Client: A phenylalanine at the end of a helix marks this site on UPF0122 protein GXZ95_01700, from the Terrabacteria group.

The target sequence is: MDKRTYITILYDYYGELFKEHQRAYFEDYYFQNFSLGEISENYGVSRNAVHKTIKNIEQKLKFCEEKLKLYEKSLQLDDIIKEVKDANIKQKLELLR

The starting minibinder, 63 residues long, is: MRKRDLRIEQQKEFSDLSVQYRAAMNDPSLSDEEKAYYAEYKEREVERVAAKYAGLLAEVAAQ

Computed backbone of the complex, before any changes:
């Protein structure tokens, strides 16, 4: 999995920790595929300010995953679910996803 | 389909569009007009992909 995709997955776990303007820049960059220049023009801020904001989000996302491991544990749960044969237990485990 | 599967697919579609665009911009046999066509095509497709996944992710969130 490439680093860009990995960052978007982490954002789904931890993105609510960020303020509205931080989320707007991140989502424009990663989910609308706007360039830093386009985001800079849209919000009337410097490209460096946009870049710094996005980099700070990326660093915090990685820090959160390092400590909380929500994505890592989700992968471990997926592996366990693959090994379970009992349909009732499998269904219960799916609720933890 | 889970949110992370949709994220994987969306970023793959963006990557594929970027690869096509760079290939066109780096192709010495293409005219400026042909390169402009590929640039405009990429812009339209990025908008379509973004809208597609925004819709799919909204459906998953409503469940």

How do they meet?

Consultant: All structures and outcomes here are computed predictions, untested by experiment. That phenylalanine, target Phe31, meets Arg7, Gln10 and Phe14 on the binder's first helix. Binder Arg7 also pairs with target Asp12, while binder Arg2, in the opening loop, and binder Arg4 pair with target Asp78. The second helix rests Ala50 against target Gln32.

Client: What do S18N, E43R and V60L do to the interaction?

Consultant: They are predicted to tighten it, so this becomes the parent, the design that further mutations build on. Binder Asn18, on the first helix, hydrogen-bonds to target Asn33, perhaps beyond the shorter serine's reach. Positions 43 and 60 make no lasting contact before or after. Binder Lys3 also gains a salt bridge to target Asp12, and binder Val46 meets target Asn33, so no single mutation can take credit.

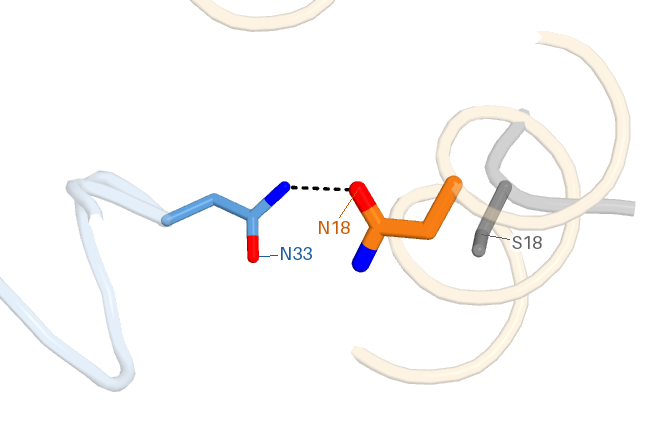
S18N beside target Asn33, with the old side chain gray, the new one orange and the target blue. Throughout, dashed lines are the polar contacts of just the one model drawn; the discussion ignores those that don't recur across predictions.

Client: Can a variant with Q11M, F14E and A50S out-bind the parent?

Consultant: No, it is predicted to fall far short, with no reliable placement. Binder Gln11 hydrogen-bonds to target Arg4 and the Tyr30 backbone, which methionine is ill equipped to do. Glutamate would put a charge where binder Phe14 lies against target Phe31. Either could hurt.

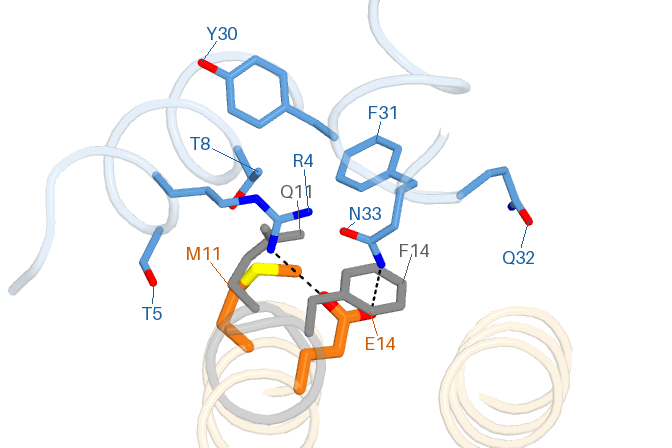
Q11M and F14E near target Arg4, Tyr30 and Phe31.

Client: Do R2K, K3N and R4N tend to improve or spoil binding?

Consultant: They spoil predicted binding badly. Binder Lys2 keeps the salt bridge to target Asp78, but binder Asn3 only grazes target Asp12. Binder Asn4 still touches target Ile9 and Tyr71, yet loses arginine's bonds to Ser74 and Asp78. Lost charge and reach are the likely causes.

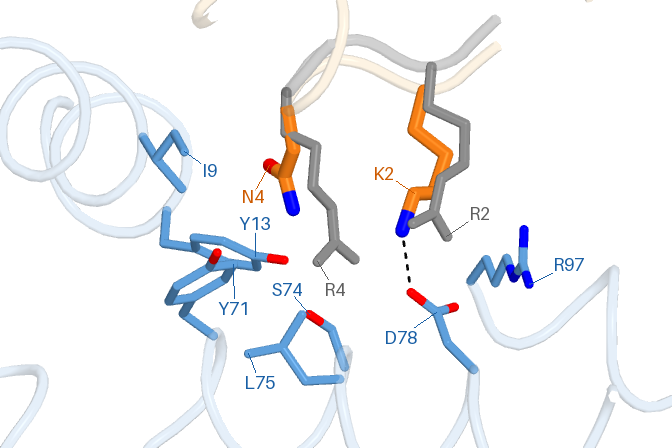
R4N and R2K near target Ser74, Asp78 and Arg97.

Client: Which way does binding move with R4S, Q10Y and V46T?

Consultant: Sharply downward in the prediction, leaving no dependable structure. Serine cannot replace binder Arg4's salt bridge to target Asp78, and tyrosine may disrupt binder Gln10's hydrogen bond to the target's Phe31 backbone.

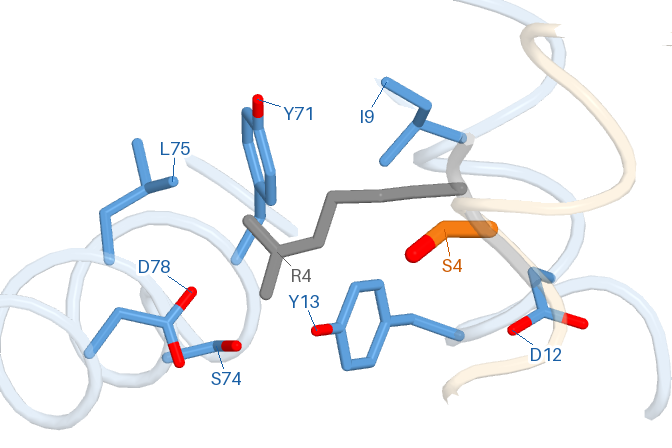
R4S near target Ile9, Tyr71, Ser74 and Asp78.

Client: Is binding impaired by R2Y, R4N and A50L?

Consultant: Yes, predicted binding is severely impaired, and the binder's position is uncertain. This step removes both arginines paired with target Asp78, probably leaving that acid without a partner. Leucine also adds bulk where binder Ala50 skims target Phe31 and Gln32.

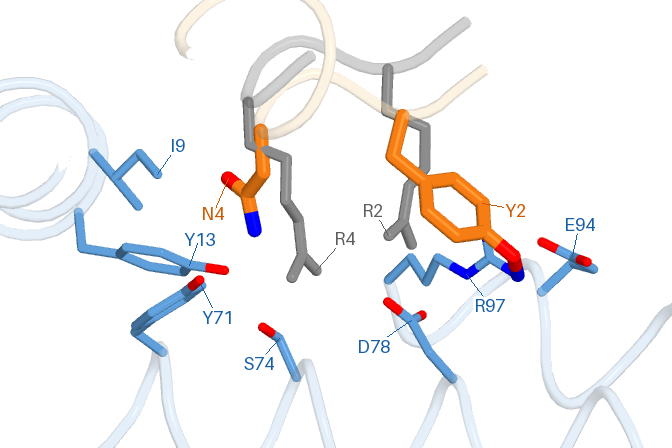
R4N and R2Y near target Tyr71, Asp78 and Arg97.

Client: Are I8L, F14L and Y41L harmful or helpful to the complex?

Consultant: Neither; they are predicted to be roughly neutral, and the parent stays. Binder Leu8 still touches target Thr5, and binder Leu14 still covers target Phe31 and Asn33, suggesting that a ring is optional there. Position 41 makes no stable contact. Elsewhere, new packing may offset the loss of binder Lys3's salt bridge and binder Gln10's hydrogen bond.

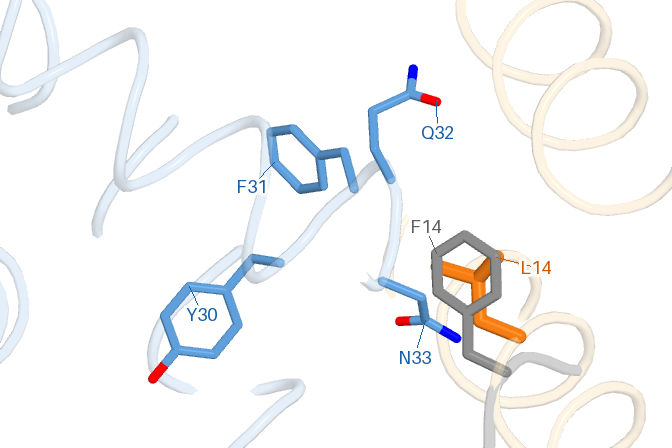
F14L beside target Phe31 and Asn33.

Client: What do R4S, Q10M and F14L do to the interaction?

Consultant: They loosen it greatly in the model, and no convincing arrangement emerges. F14L is tolerated in the previous step, so suspicion falls on losing binder Arg4's bonds to target Ser74 and Asp78, binder Gln10's amide, or both.

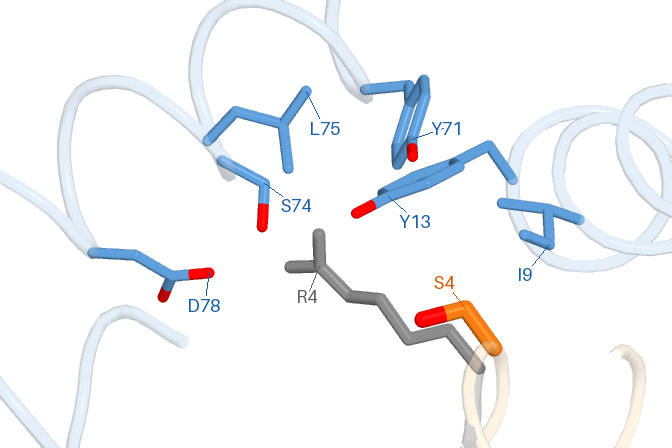
R4S, overlaid on the parent's pose, near target Ser74 and Asp78.

Client: Can R2N, Q10F and Q11L together beat the parent?

Consultant: No, predicted binding falls far short, without a trustworthy pose. The two binder glutamines hydrogen-bond to the target backbone at Phe31 and Tyr30. Hydrophobic replacements would presumably leave those groups unsatisfied, while R2N removes a charge beside target Asp78.

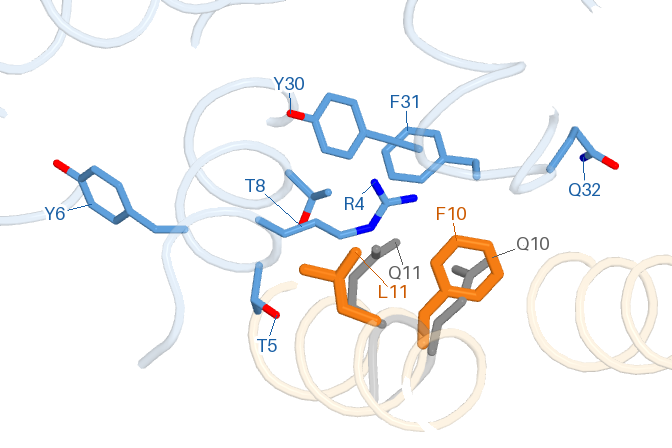
Q11L and Q10F, overlaid on the parent's pose, near target Arg4, Tyr30 and Phe31.

Client: Would R2N, R7H and K42H improve or spoil binding?

Consultant: They are expected to spoil it badly, with the geometry unresolved. Binder Arg7 lies against target Phe31 while pairing with Asp12, and a shorter, mostly neutral histidine is unlikely to do both. Binder Arg2's charge goes too, whereas binder Lys42 only brushes target Asn33 in the parent.

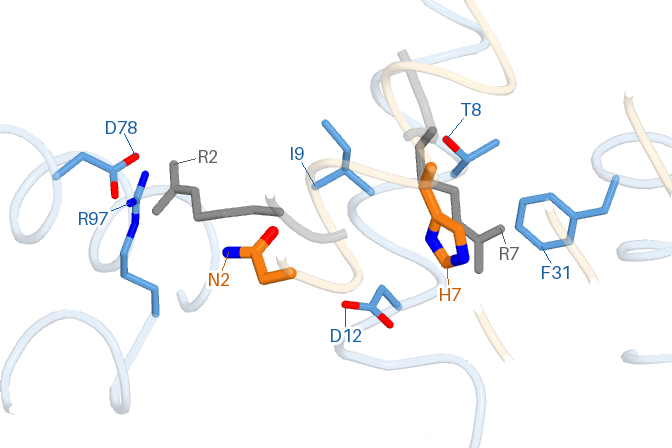
R7H and R2N near target Asp12, Phe31 and Asp78.

Client: In which direction do D5E, E9A and V46S take binding?

Consultant: Upward: predicted binding improves greatly, making this the new parent. On the second helix, binder Ser46 hydrogen-bonds to target Asn33, where valine only rests against it. A hydroxyl plausibly suits that amide better. First-helix positions 5 and 9 have no persistent contact either way, but indirect contributions cannot be excluded.

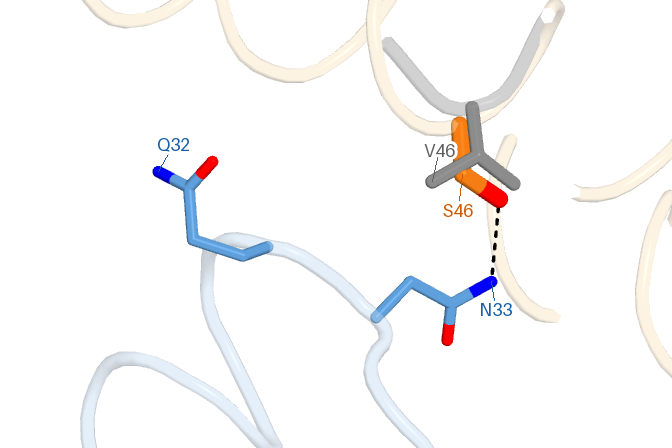
V46S beside target Gln32 and Asn33.

Client: Do I8F, Q10A and S46Q impair binding?

Consultant: Yes, heavily, according to the prediction, which offers no firm pose. Alanine removes binder Gln10's amide, and glutamine may be too long to copy binder Ser46's bond to target Asn33. Phenylalanine could crowd target Met1 and Thr5, where binder Ile8 sits.

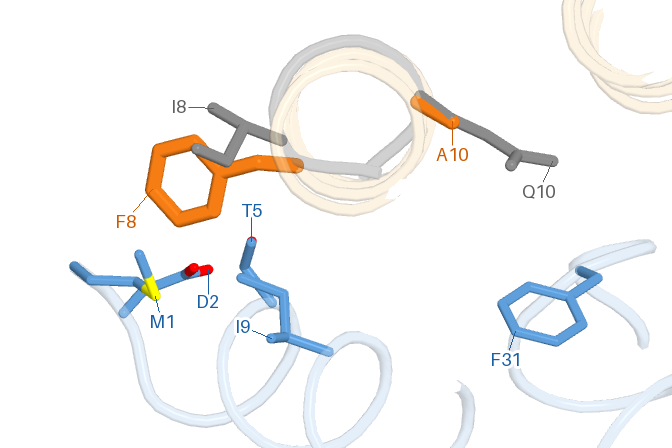
I8F and Q10A, overlaid on the parent's pose, near target Met1, Thr5 and Phe31.

Client: Do K3I, F14T and A50G help or harm the complex?

Consultant: They are predicted to harm it. Binder Ile3 touches target Asp12 without lysine's salt bridge. Binder Thr14 keeps target Asn33 but loses Phe31 and Gln32, and binder Gly50 scarcely reaches the Gln32 that alanine rests on. Thinner packing probably contributes, despite a new bond from binder Arg43 to the target's Asn33 backbone.

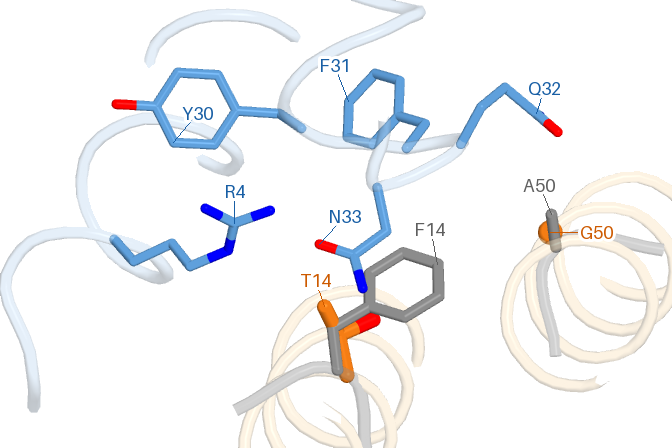
F14T and A50G near target Phe31, Gln32 and Asn33.

Client: What happens to the interaction with R2N, Q10Y and A50D?

Consultant: The modelled interaction loosens greatly, and the new contacts cannot be trusted. In this parent, binder Arg2 leans on target Arg97, binder Gln10 bonds to the target backbone, and binder Ala50 meets target Gln32. Aspartate may be costly to bury there, but all three mutations are suspects.

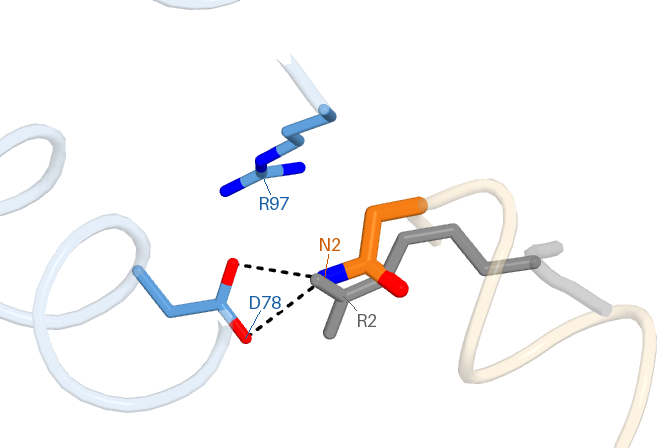
R2N near target Asp78 and Arg97.

Client: Can the R2W, K3Q and R7Y variant out-bind the parent?

Consultant: No, it is computed to fall well short. Binder Gln3 and Tyr7 hydrogen-bond to target Asp12 in place of the salt bridges, and the tyrosine still touches target Phe31. This suggests that Asp12 prefers a positive partner, although binder Trp2 also keeps little of arginine's contact with target Arg97.

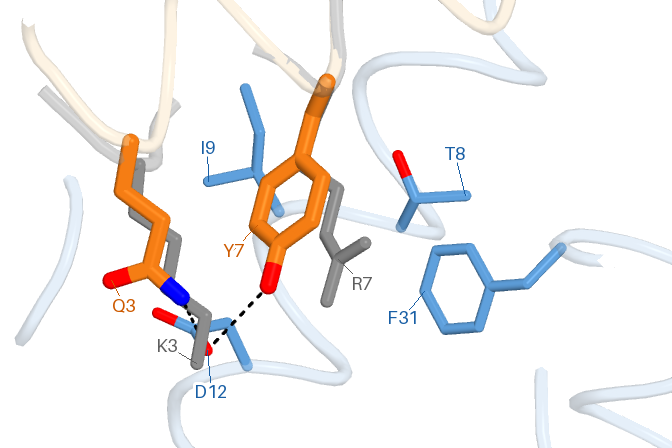
R7Y and K3Q near target Asp12 and Phe31.

Client: Are R4L, F14W and A50H likely to improve or spoil binding?

Consultant: They spoil it severely in the model. Binder Trp14 extends its packing to target Tyr30, and binder His50 adds hydrogen bonds to target Gln32 and the Phe31 backbone. However, binder Leu4 keeps only target Ile9, losing Tyr71, Ser74 and Asp78. The added contacts apparently cannot compensate, or the larger rings carry costs of their own.

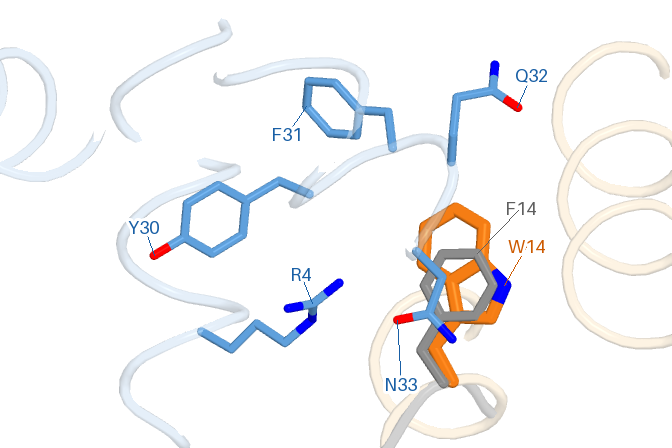
F14W beside target Tyr30, Phe31, Gln32 and Asn33.

Client: Which way does binding go with R7Y, F14R and A50I?

Consultant: Steeply downward, as predicted, with no credible placement. Tyrosine removes binder Arg7's charge beside target Asp12. Arginine may suit target Phe31 less than binder Phe14 does, and isoleucine could crowd target Gln32.

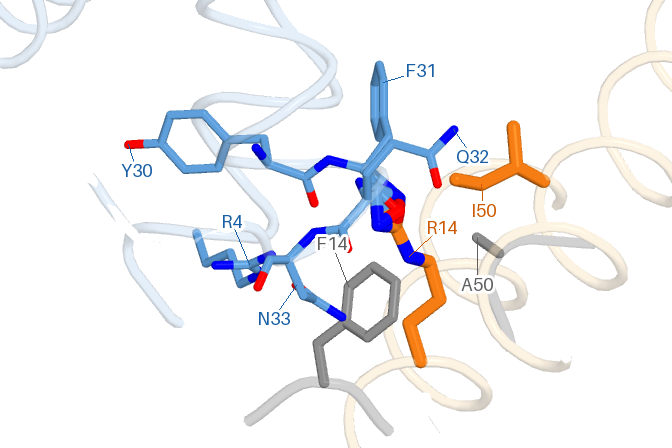
F14R and A50I near target Arg4, Phe31 and Gln32.

Client: Is binding impaired by R4S, R7M and I8D?

Consultant: Yes, the predicted loss is large, and the pose is unsettled. The arginines that pair with target Asp78 and Asp12 both go, and an acid replaces binder Ile8 against target Met1 and Thr5. Charge matching and packing probably both suffer.

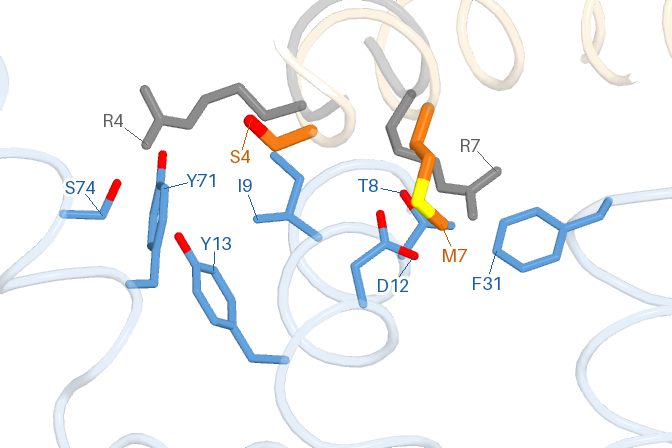
R4S and R7M, overlaid on the parent's pose, near target Asp12, Phe31 and Ser74.

Client: Are R2K, R7P and Q10R harmful or helpful?

Consultant: Very harmful, the model predicts. The binder shifts, and its Arg10 trades glutamine's backbone bond for Arg7's former contacts with target Asp12 and Phe31. Binder Pro7 touches target Ile9 instead, while binder Lys2 and Lys3 lose hold of the target. Proline lacks a backbone amide hydrogen and may distort the first helix.

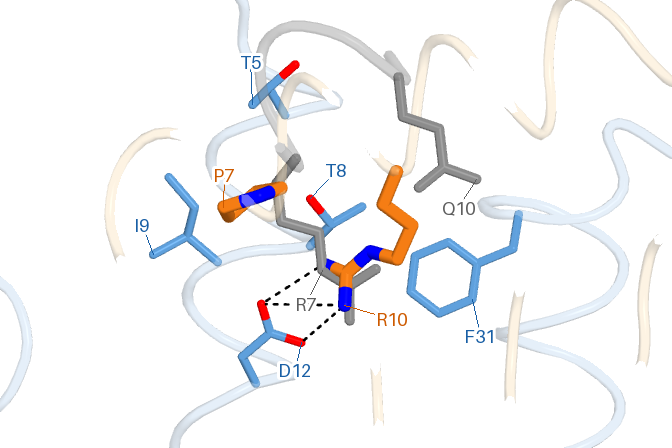
R7P and Q10R near target Ile9, Asp12 and Phe31.

Client: Which design comes out best overall?

Consultant: The one carrying S18N, E43R and V60L together with D5E, E9A and V46S. It is predicted to bind far better than the start, with a confidently modelled interface.

Its sequence is: MRKRELRIAQQKEFSDLNVQYRAAMNDPSLSDEEKAYYAEYKRRESERVAAKYAGLLAELAAQ

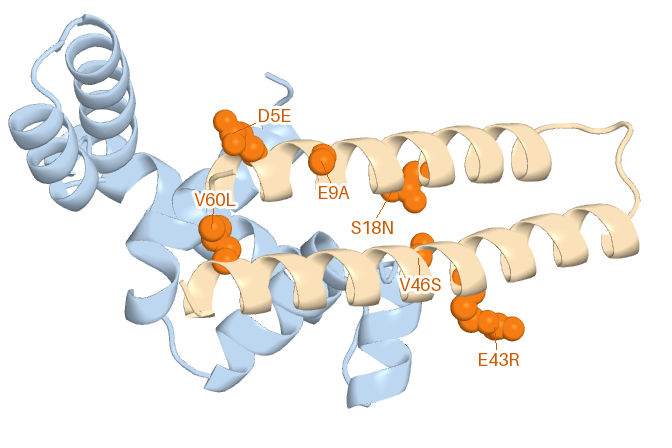
The final complex, with the target pale blue, the binder pale orange and side chains that differ from the start as orange spheres.

Client: What does this target want from a binder?

Consultant: The predictions favor long, positive side chains facing its acids: binder Arg4 at target Asp78, and binder Arg7, supported by Lys3, at target Asp12. They favor glutamines at binder positions 10 and 11 for the target backbone, and hydrophobic residues at 8 and 14, where leucine also appears acceptable. Both improving steps add a hydrogen bond to target Asn33, through the compact, polar Asn18 and Ser46 of the binder.

They disfavor neutralizing those arginines, putting polar or charged residues at binder position 14, or placing proline in the first helix. Every variant that replaces binder Arg2 or Ala50 also fares worse. Since each step combines mutations, these preferences for individual positions remain inferences.